Side-chain swaps in a minibinder for phthioceranic/hydroxyphthioceranic acid synthase

The target was phthioceranic/hydroxyphthioceranic acid synthase from Mycobacterium, possibly a single domain of it.

Target sequence: MQRSERSQLRAELAELPLDEWPTRLRRLISEQVSLILRRTIDPDRPLTDYGLDSLGNLELRTRIETETGIRISSTDITTVRGLADHLCKKLAPAEDAPATM

Starting sequence of the 77-residue minibinder: SPEDMFEDFTEEEIRILIKMMENRTEELKYELREILRSGGNPEEARRIMRRIGFHQRLLRRAKRALEEMIRERERRR

Structure prediction before any mutation:
Amino acid sequence: MQRSERSQLRAELAELPLDEWPTRLRRLISEQVSLILRRTIDPDRPLTDYGLDSLGNLELRTRIETETGIRISSTDITTVRGLADHLCKKLAPAEDAPATM
Amino acid sequence: SPEDMFEDFTEEEIRILIKMMENRTEELKYELREILRSGGNPEEARRIMRRIGFHQRLLRRAKRALEEMIRERERRR
Repeated sequence: MQRSERSQLRAELAELPLDEWPTRLRRLISEQVSLILRRTIDPDRPLTDYGLDSLGNLELRTRIETETGIRISSTDITTVRGLADHLCKKLAPAEDAPATM
Repeated sequence: SPEDMFEDFTEEEIRILIKMMENRTEELKYELREILRSGGNPEEARRIMRRIGFHQRLLRRAKRALEEMIRERERRR
């Protein structure tokens, strides 16, 4: 059961080009943030500008870990875009450079 | 583990978080009562109930983390 949630995200990402992963992850993060802050989020504005306090920070990190399996630190919570890029690096294959022809 | 989320917090920070979680839970319970009293949106009520449960679970984890930190501090004296 617990594996199926992570498998769903991984399956969705696997169907997308790697350059679309940040957009998909921004959508995930925005959904979680909306539960906490109940407002529309500019992906480039610091979440603290929207009133995200230390409890909200912890809540968001916990929800993200549940959805992705990635533990993140309090300082990784910057903007929706910044966090999405951070998660993308953690989820993407490290050797995605073109090594084969 | 879930308790590892508190590794970077001081004892004082966890105490503050615990108070914040308790306050937030009370706020959510008040909101839930108002929605139920007014015959409000059932979907909104379910969302609030899930959030109350989330905070109660997080509160238990925070209390366990605080107990471990106090025990560790006492041992290192």

Every structure and every verdict on binding below was computed rather than measured.

Round 1 made the swaps M20V and E44G in the starting design, which served as the template, the best design so far. Binder M20, on the first helix, had rested against target L55, while E44, on the second, had formed a salt bridge with target R38. Predicted binding after these swaps was far weaker, and the variant could not be placed reliably on the target. Valine has less reach than methionine, and glycine both removes the charge and tends to loosen a helix, so either could have been responsible.

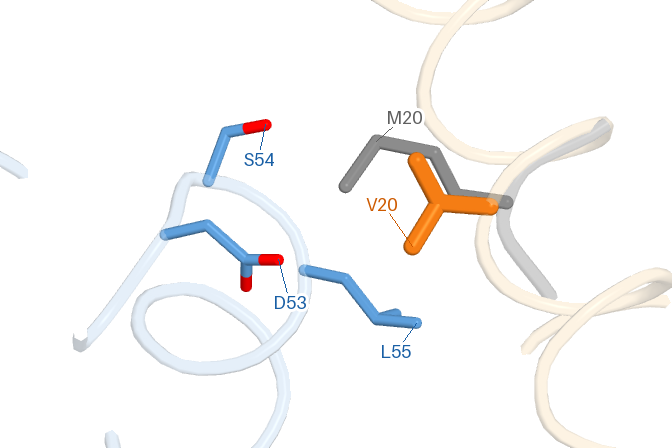
M20V near target D53, S54 and L55, with the old side chain in gray, the new one in orange and the target's residues in blue. Each close-up shows one of several predicted models, with close polar atoms joined by dashes; some don't hold up in repeat predictions, and the text doesn't count them.

Round 2 paired M20V with F54K. Besides the contact of M20 with target L55, this involved the ring of binder F54, which had lain across target E59, T62 and R63 from the second helix. The pair greatly weakened modelled binding, leaving no dependable bound structure. Lysine lacks a broad face and may have brought positive charge too near target R63, but its effect could not be separated from that of M20V.

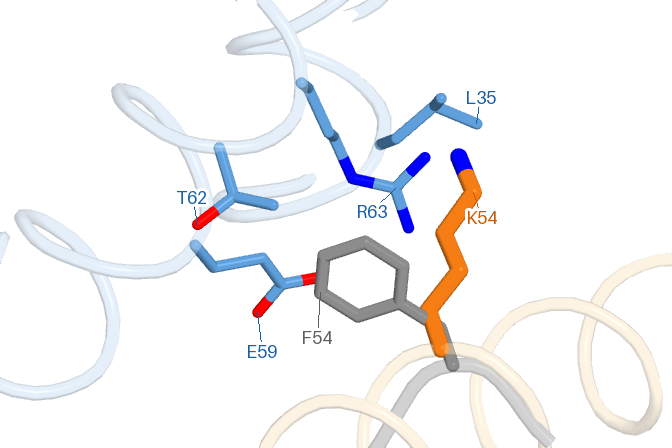
F54K with target L35, E59, T62 and R63.

Round 3 combined E7A and L17F. Binder E7, in the opening loop, had no lasting partner, whereas L17, on the first helix, had fitted against target S54 and L55. The computed call was much worse, and the binding arrangement became uncertain. Crowding by the larger, rigid phenylalanine was a plausible cause, although an effect of E7A on the loop could not be excluded.

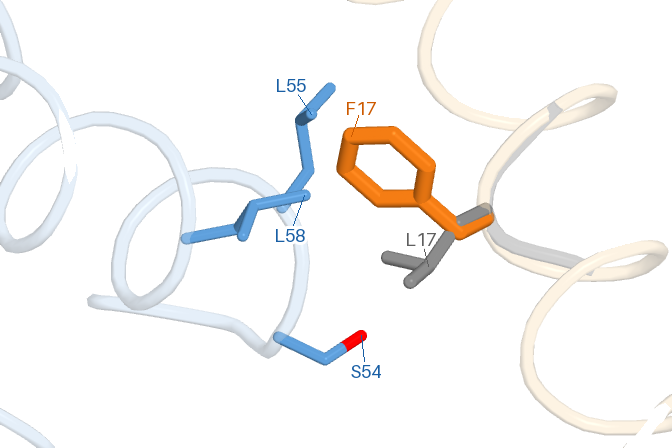
L17F with target S54, L55 and L58.

Round 4 tested E67A, at a position on the binder's second helix that had made no regular contact with the target. Versus the template, the variant was predicted to be about an equally good binder. The alanine also stayed clear of the target, as suited a position outside the interface. A hydrogen bond appeared between binder R51 and the backbone of target L35, without evident benefit, and the swap was not kept.

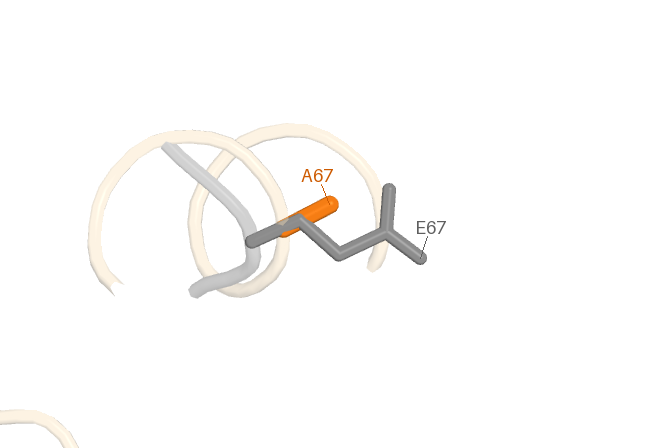
E67A, with no target residue near enough to be drawn.

Round 5 introduced E44Q and L58D. Binder E44 had paired with target R38, and the binder's L58, on the second helix, had pressed against the target's own L58. The expected affinity trailed that of the template by a wide margin, and no trustworthy complex emerged. Burying a carboxylate against leucine costs it its water and offers no partner in return. That may have been the trouble, though E44Q also gave up a charge pair.

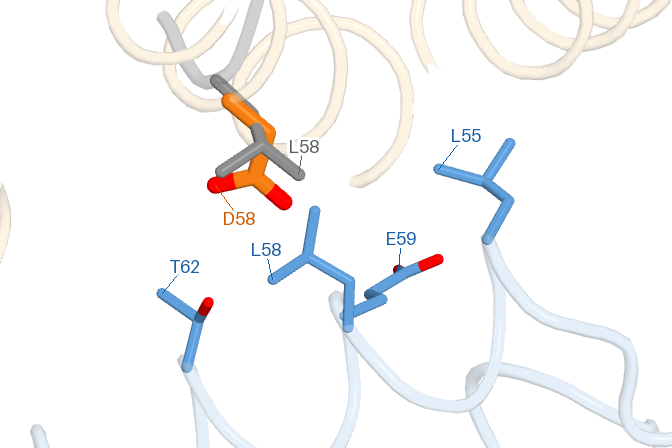
Binder L58D with target L55, L58, E59 and T62.

Round 6 made the single swap M21H on the first helix, where the methionine had leaned on target L55. Binding after M21H was predicted to be far weaker, with no well-defined position on the target. A flexible, nonpolar methionine can mould itself around a leucine, and the stiff, polar histidine ring probably could not.

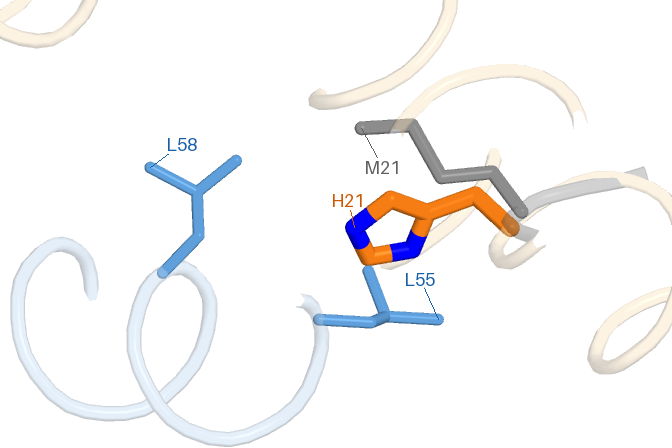
M21H with target L55 and L58.

Round 7 joined F9W to F54Y. Binder F9, in the loop, had only grazed target R61, while F54 had covered target E59, T62 and R63. Together the swaps sharply weakened computed binding, and the model could not settle on a bound arrangement. Both kept an aromatic ring but added bulk and a polar group, which one site or both may have been unable to accommodate.

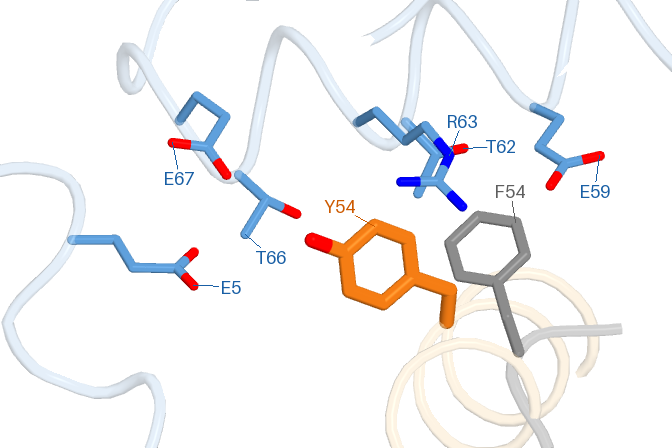
F54Y with nearby target residues, including E59, T62 and R63.

Round 8 tried R51I. The arginine, on the binder's second helix, had formed a salt bridge with target E59 while lying close to the like charge of target R63. The prediction for R51I was plainly worse, and the complex was no longer reliably defined. Short, branched isoleucine could neither reach as far nor donate a hydrogen bond to E59, which probably outweighed any relief from repulsion.

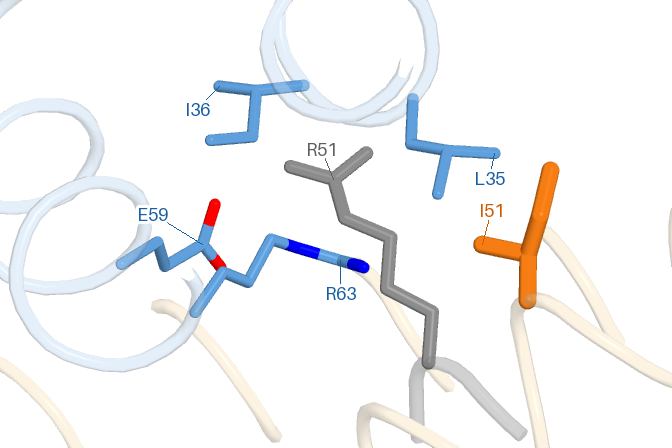
R51I with target L35, I36, E59 and R63.

Round 9 brought together F9L and E31R. Binder F9 had brushed target R61, and E31, on the first helix, had made a salt bridge with target R38. Against the template, this variant was expected to bind about equally well. L9 had no consistent contact, and R31 now placed a positive charge near R38. Solvent may have screened that repulsion, or the swaps may have offset each other, but the E31 salt bridge appeared dispensable. Neither swap was retained.

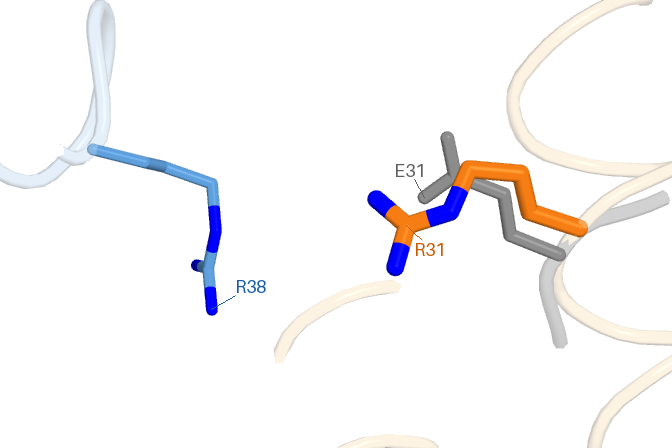
E31R with target R38.

Round 10 examined H55L on the binder's second helix, where histidine had hydrogen-bonded to target E59. The predicted affinity conferred by H55L clearly exceeded that of the template. The leucine packed against E59 in place of the hydrogen bond. A glutamate has a nonpolar stem as well as a charged tip, and leucine may have fitted that stem while also stabilizing the binder's helix. H55L entered the template.

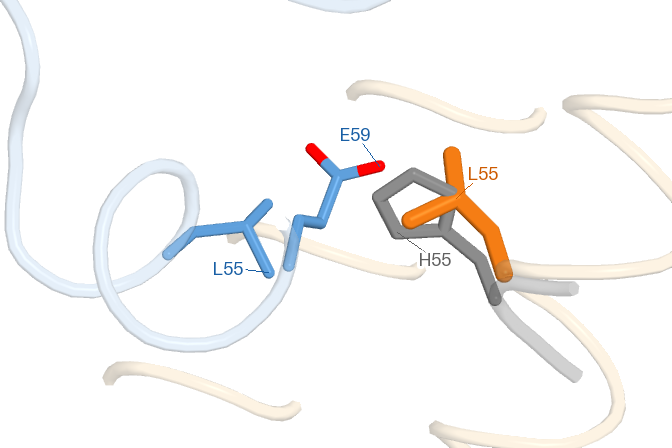
Binder H55L with target L55 and E59.

Round 11 applied F9W alone to the new template, in which binder F9 still made only glancing contact with target R61. Modelled binding after the swap was weaker. The tryptophan found no steady partner, so its extra surface added nothing to the interface. Its bulk may have disturbed the loop, though the contacts did not establish this.

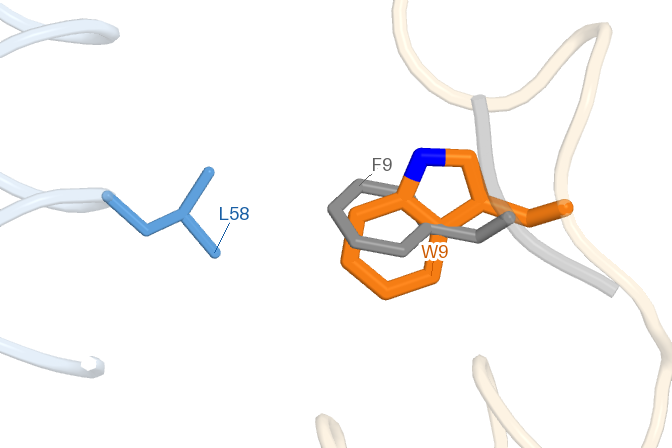
F9W with target L58.

Round 12 made the swap R51K. In this template, binder R51 had lain against target I36 and bridged to target E59, with the like charge of target R38 nearby. R51K greatly weakened predicted binding and left the binder without a reliable placement. Since lysine kept the positive charge, charge alone was evidently insufficient. The site may have needed a broad, flat end group that could pack and donate a hydrogen bond at once.

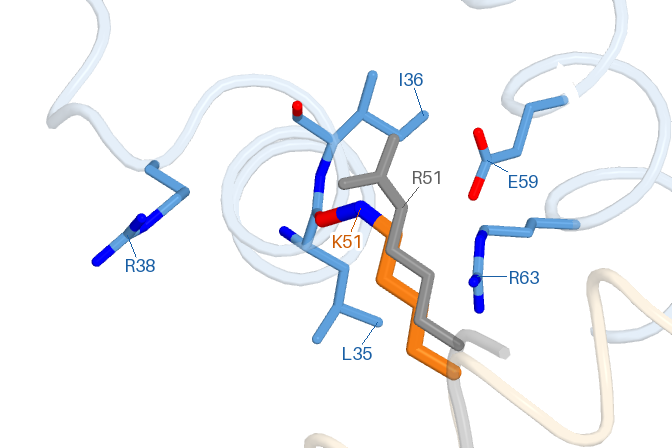
R51K with target L35, I36, R38, E59 and R63.

Round 13 changed the loop with D4A and F9Y. Binder D4 had formed a salt bridge with target R71, and F9 had skimmed target R61. The computed verdict was far better. A4 kept only a faint contact with R71, while Y9 made a hydrogen bond to R61. Tyrosine's hydroxyl can accept such a bond from arginine, unlike the side chains of phenylalanine, leucine or tryptophan, which offered a likely explanation. D4A was never tested alone, however, so the credit belonged to the pair, and both were carried forward.

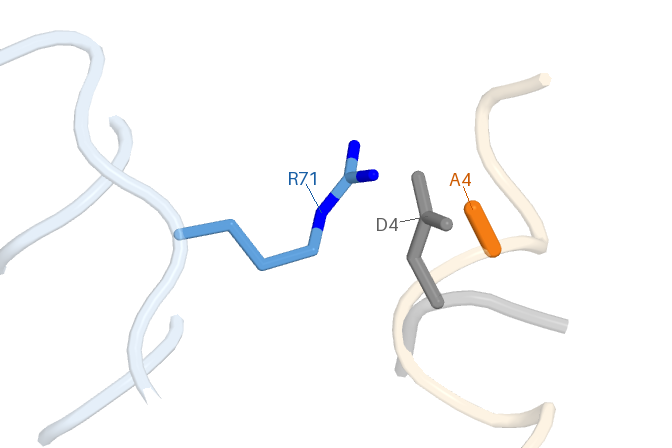
D4A with target R71.

Round 14 tested T10N, at a binder loop position with no persistent target contact. Relative to the template, the T10N variant was predicted to bind about as well. Asparagine likewise found no partner, and one small polar residue presumably served as well as another there. The template kept its threonine.

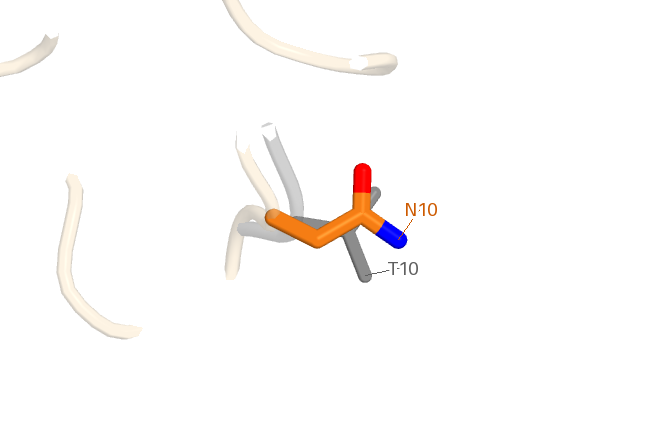
T10N, with no target residue close enough to appear.

Round 15 made the swap L58Q in the binder, whose leucine had sat against target L58. The modelled affinity fell far short of the template's. Glutamine lost that contact and only brushed target T62. Being neutral and the sole change, it suggested that a polar group was costly here even without the charge that aspartate had carried in round 5.

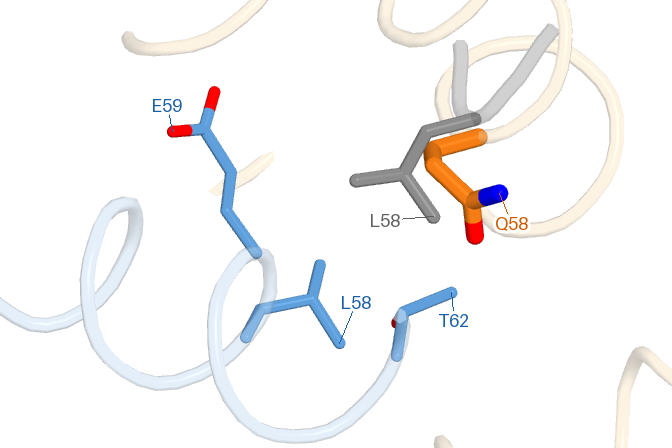
Binder L58Q with target L58, E59 and T62.

Round 16 combined R24H and F54L. Binder R24, on the first helix, had bridged to target D53 and rested on target L55, while F54 had spanned target E59, T62 and R63. Binding after the two swaps was computed to be far weaker. H24 still met target L55 but lost the salt bridge, L54 kept the same neighbours as the phenylalanine, and binder L55 gained contact with target L55. The missing charge pair, the smaller covering surface at position 54, or both could have accounted for the decline.

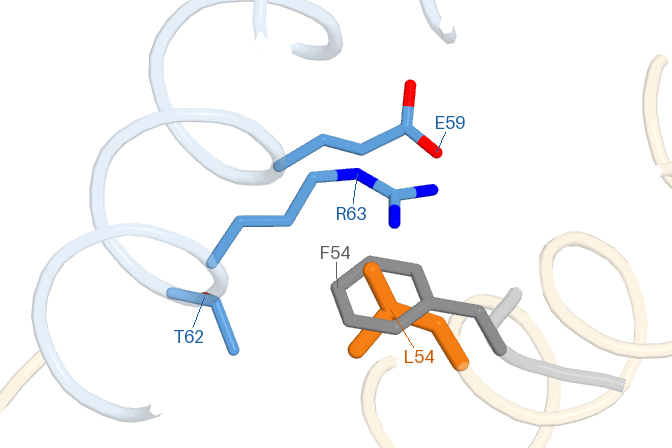
F54L with target E59, T62 and R63.

Round 17 introduced D8E and R51W. Binder D8, in the loop, had no regular partner, while R51 had packed against target I36 and paired with target E59, close to the like charge of target R63. The swaps strengthened predicted binding. The longer E8 reached a salt bridge with target R61 and hydrogen-bonded to both the side chain and backbone of target S74. W51 lay against target I36 and R38 and hydrogen-bonded to E59. Like arginine, tryptophan offered a flat group with a donor, but it brought no charge to repel the target's arginines. Either swap could have driven the gain, and both joined the template.

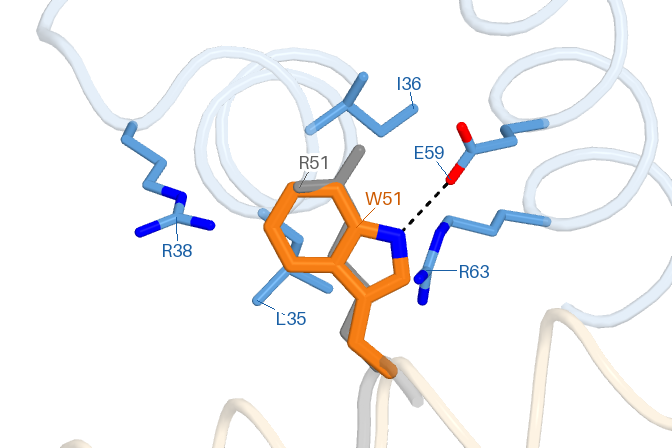
R51W with target L35, I36, R38, E59 and R63.

Round 18 tried M5W in the binder's loop, where methionine had nestled among target L58, R61, T62 and E65. The call from the model was worse. Tryptophan kept T62 and E65, reached target R71 and added a hydrogen bond to E65, but lost L58 and R61. The rigid ring probably could not enter the space that methionine had filled, and its new contacts did not appear to compensate. M5 was retained.

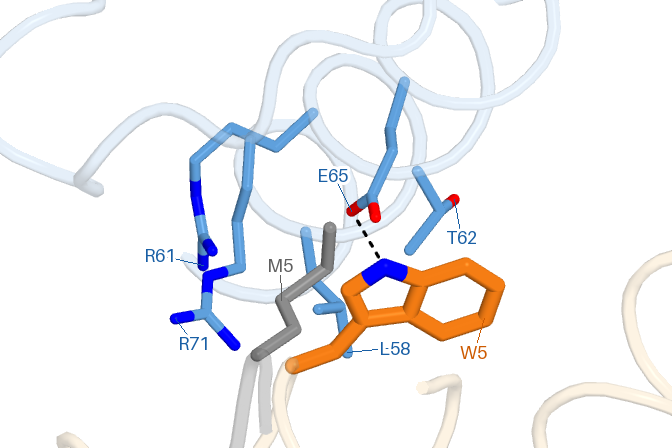
M5W with target L58, R61, T62, E65 and R71.

The best design overall was the template from round 17, carrying D4A, D8E, F9Y, R51W and H55L. It was predicted to bind far better than the starting design, and its interface was modelled with confidence.

Final sequence: SPEAMFEEYTEEEIRILIKMMENRTEELKYELREILRSGGNPEEARRIMRWIGFLQRLLRRAKRALEEMIRERERRR

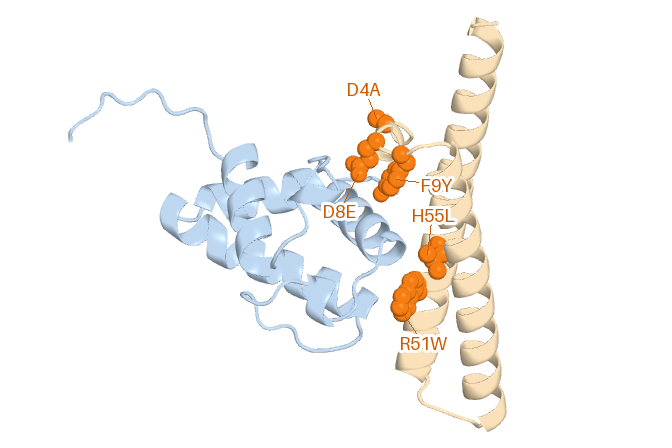
The whole final complex, with the target in pale blue, the binder in pale orange and the side chains that differ from the start as orange spheres.

The predictions favored a nonpolar core over target L55 and L58, supplied by binder M5, F6, L17, M20, M21 and L58, with R24 also lying against target L55. Single swaps argued for flexible methionines at binder positions 5 and 21 and a leucine at 58, and against a bulky ring at 5 or polar groups at 21 and 58. Binder L17, M20, R24, E44 and F54 seemed best left alone, although they were changed only in unfavorable pairs.

Around target E59, the models preferred leucine at binder position 55, phenylalanine at 54 extending over target T62 and R63, and a large, flat hydrogen-bond donor at 51. Tryptophan filled that last role in the best design, whereas isoleucine and lysine fared poorly. In the binder's loop, the favored combination was a glutamate at 8 long enough to reach target R61 and S74, and a tyrosine at 9 bonded to R61, each introduced alongside another swap. Tryptophan at 9 was disfavored. The salt bridges from binder D4 and E31 appeared expendable, and the swaps at positions 10 and 67, away from the interface, made little predicted difference.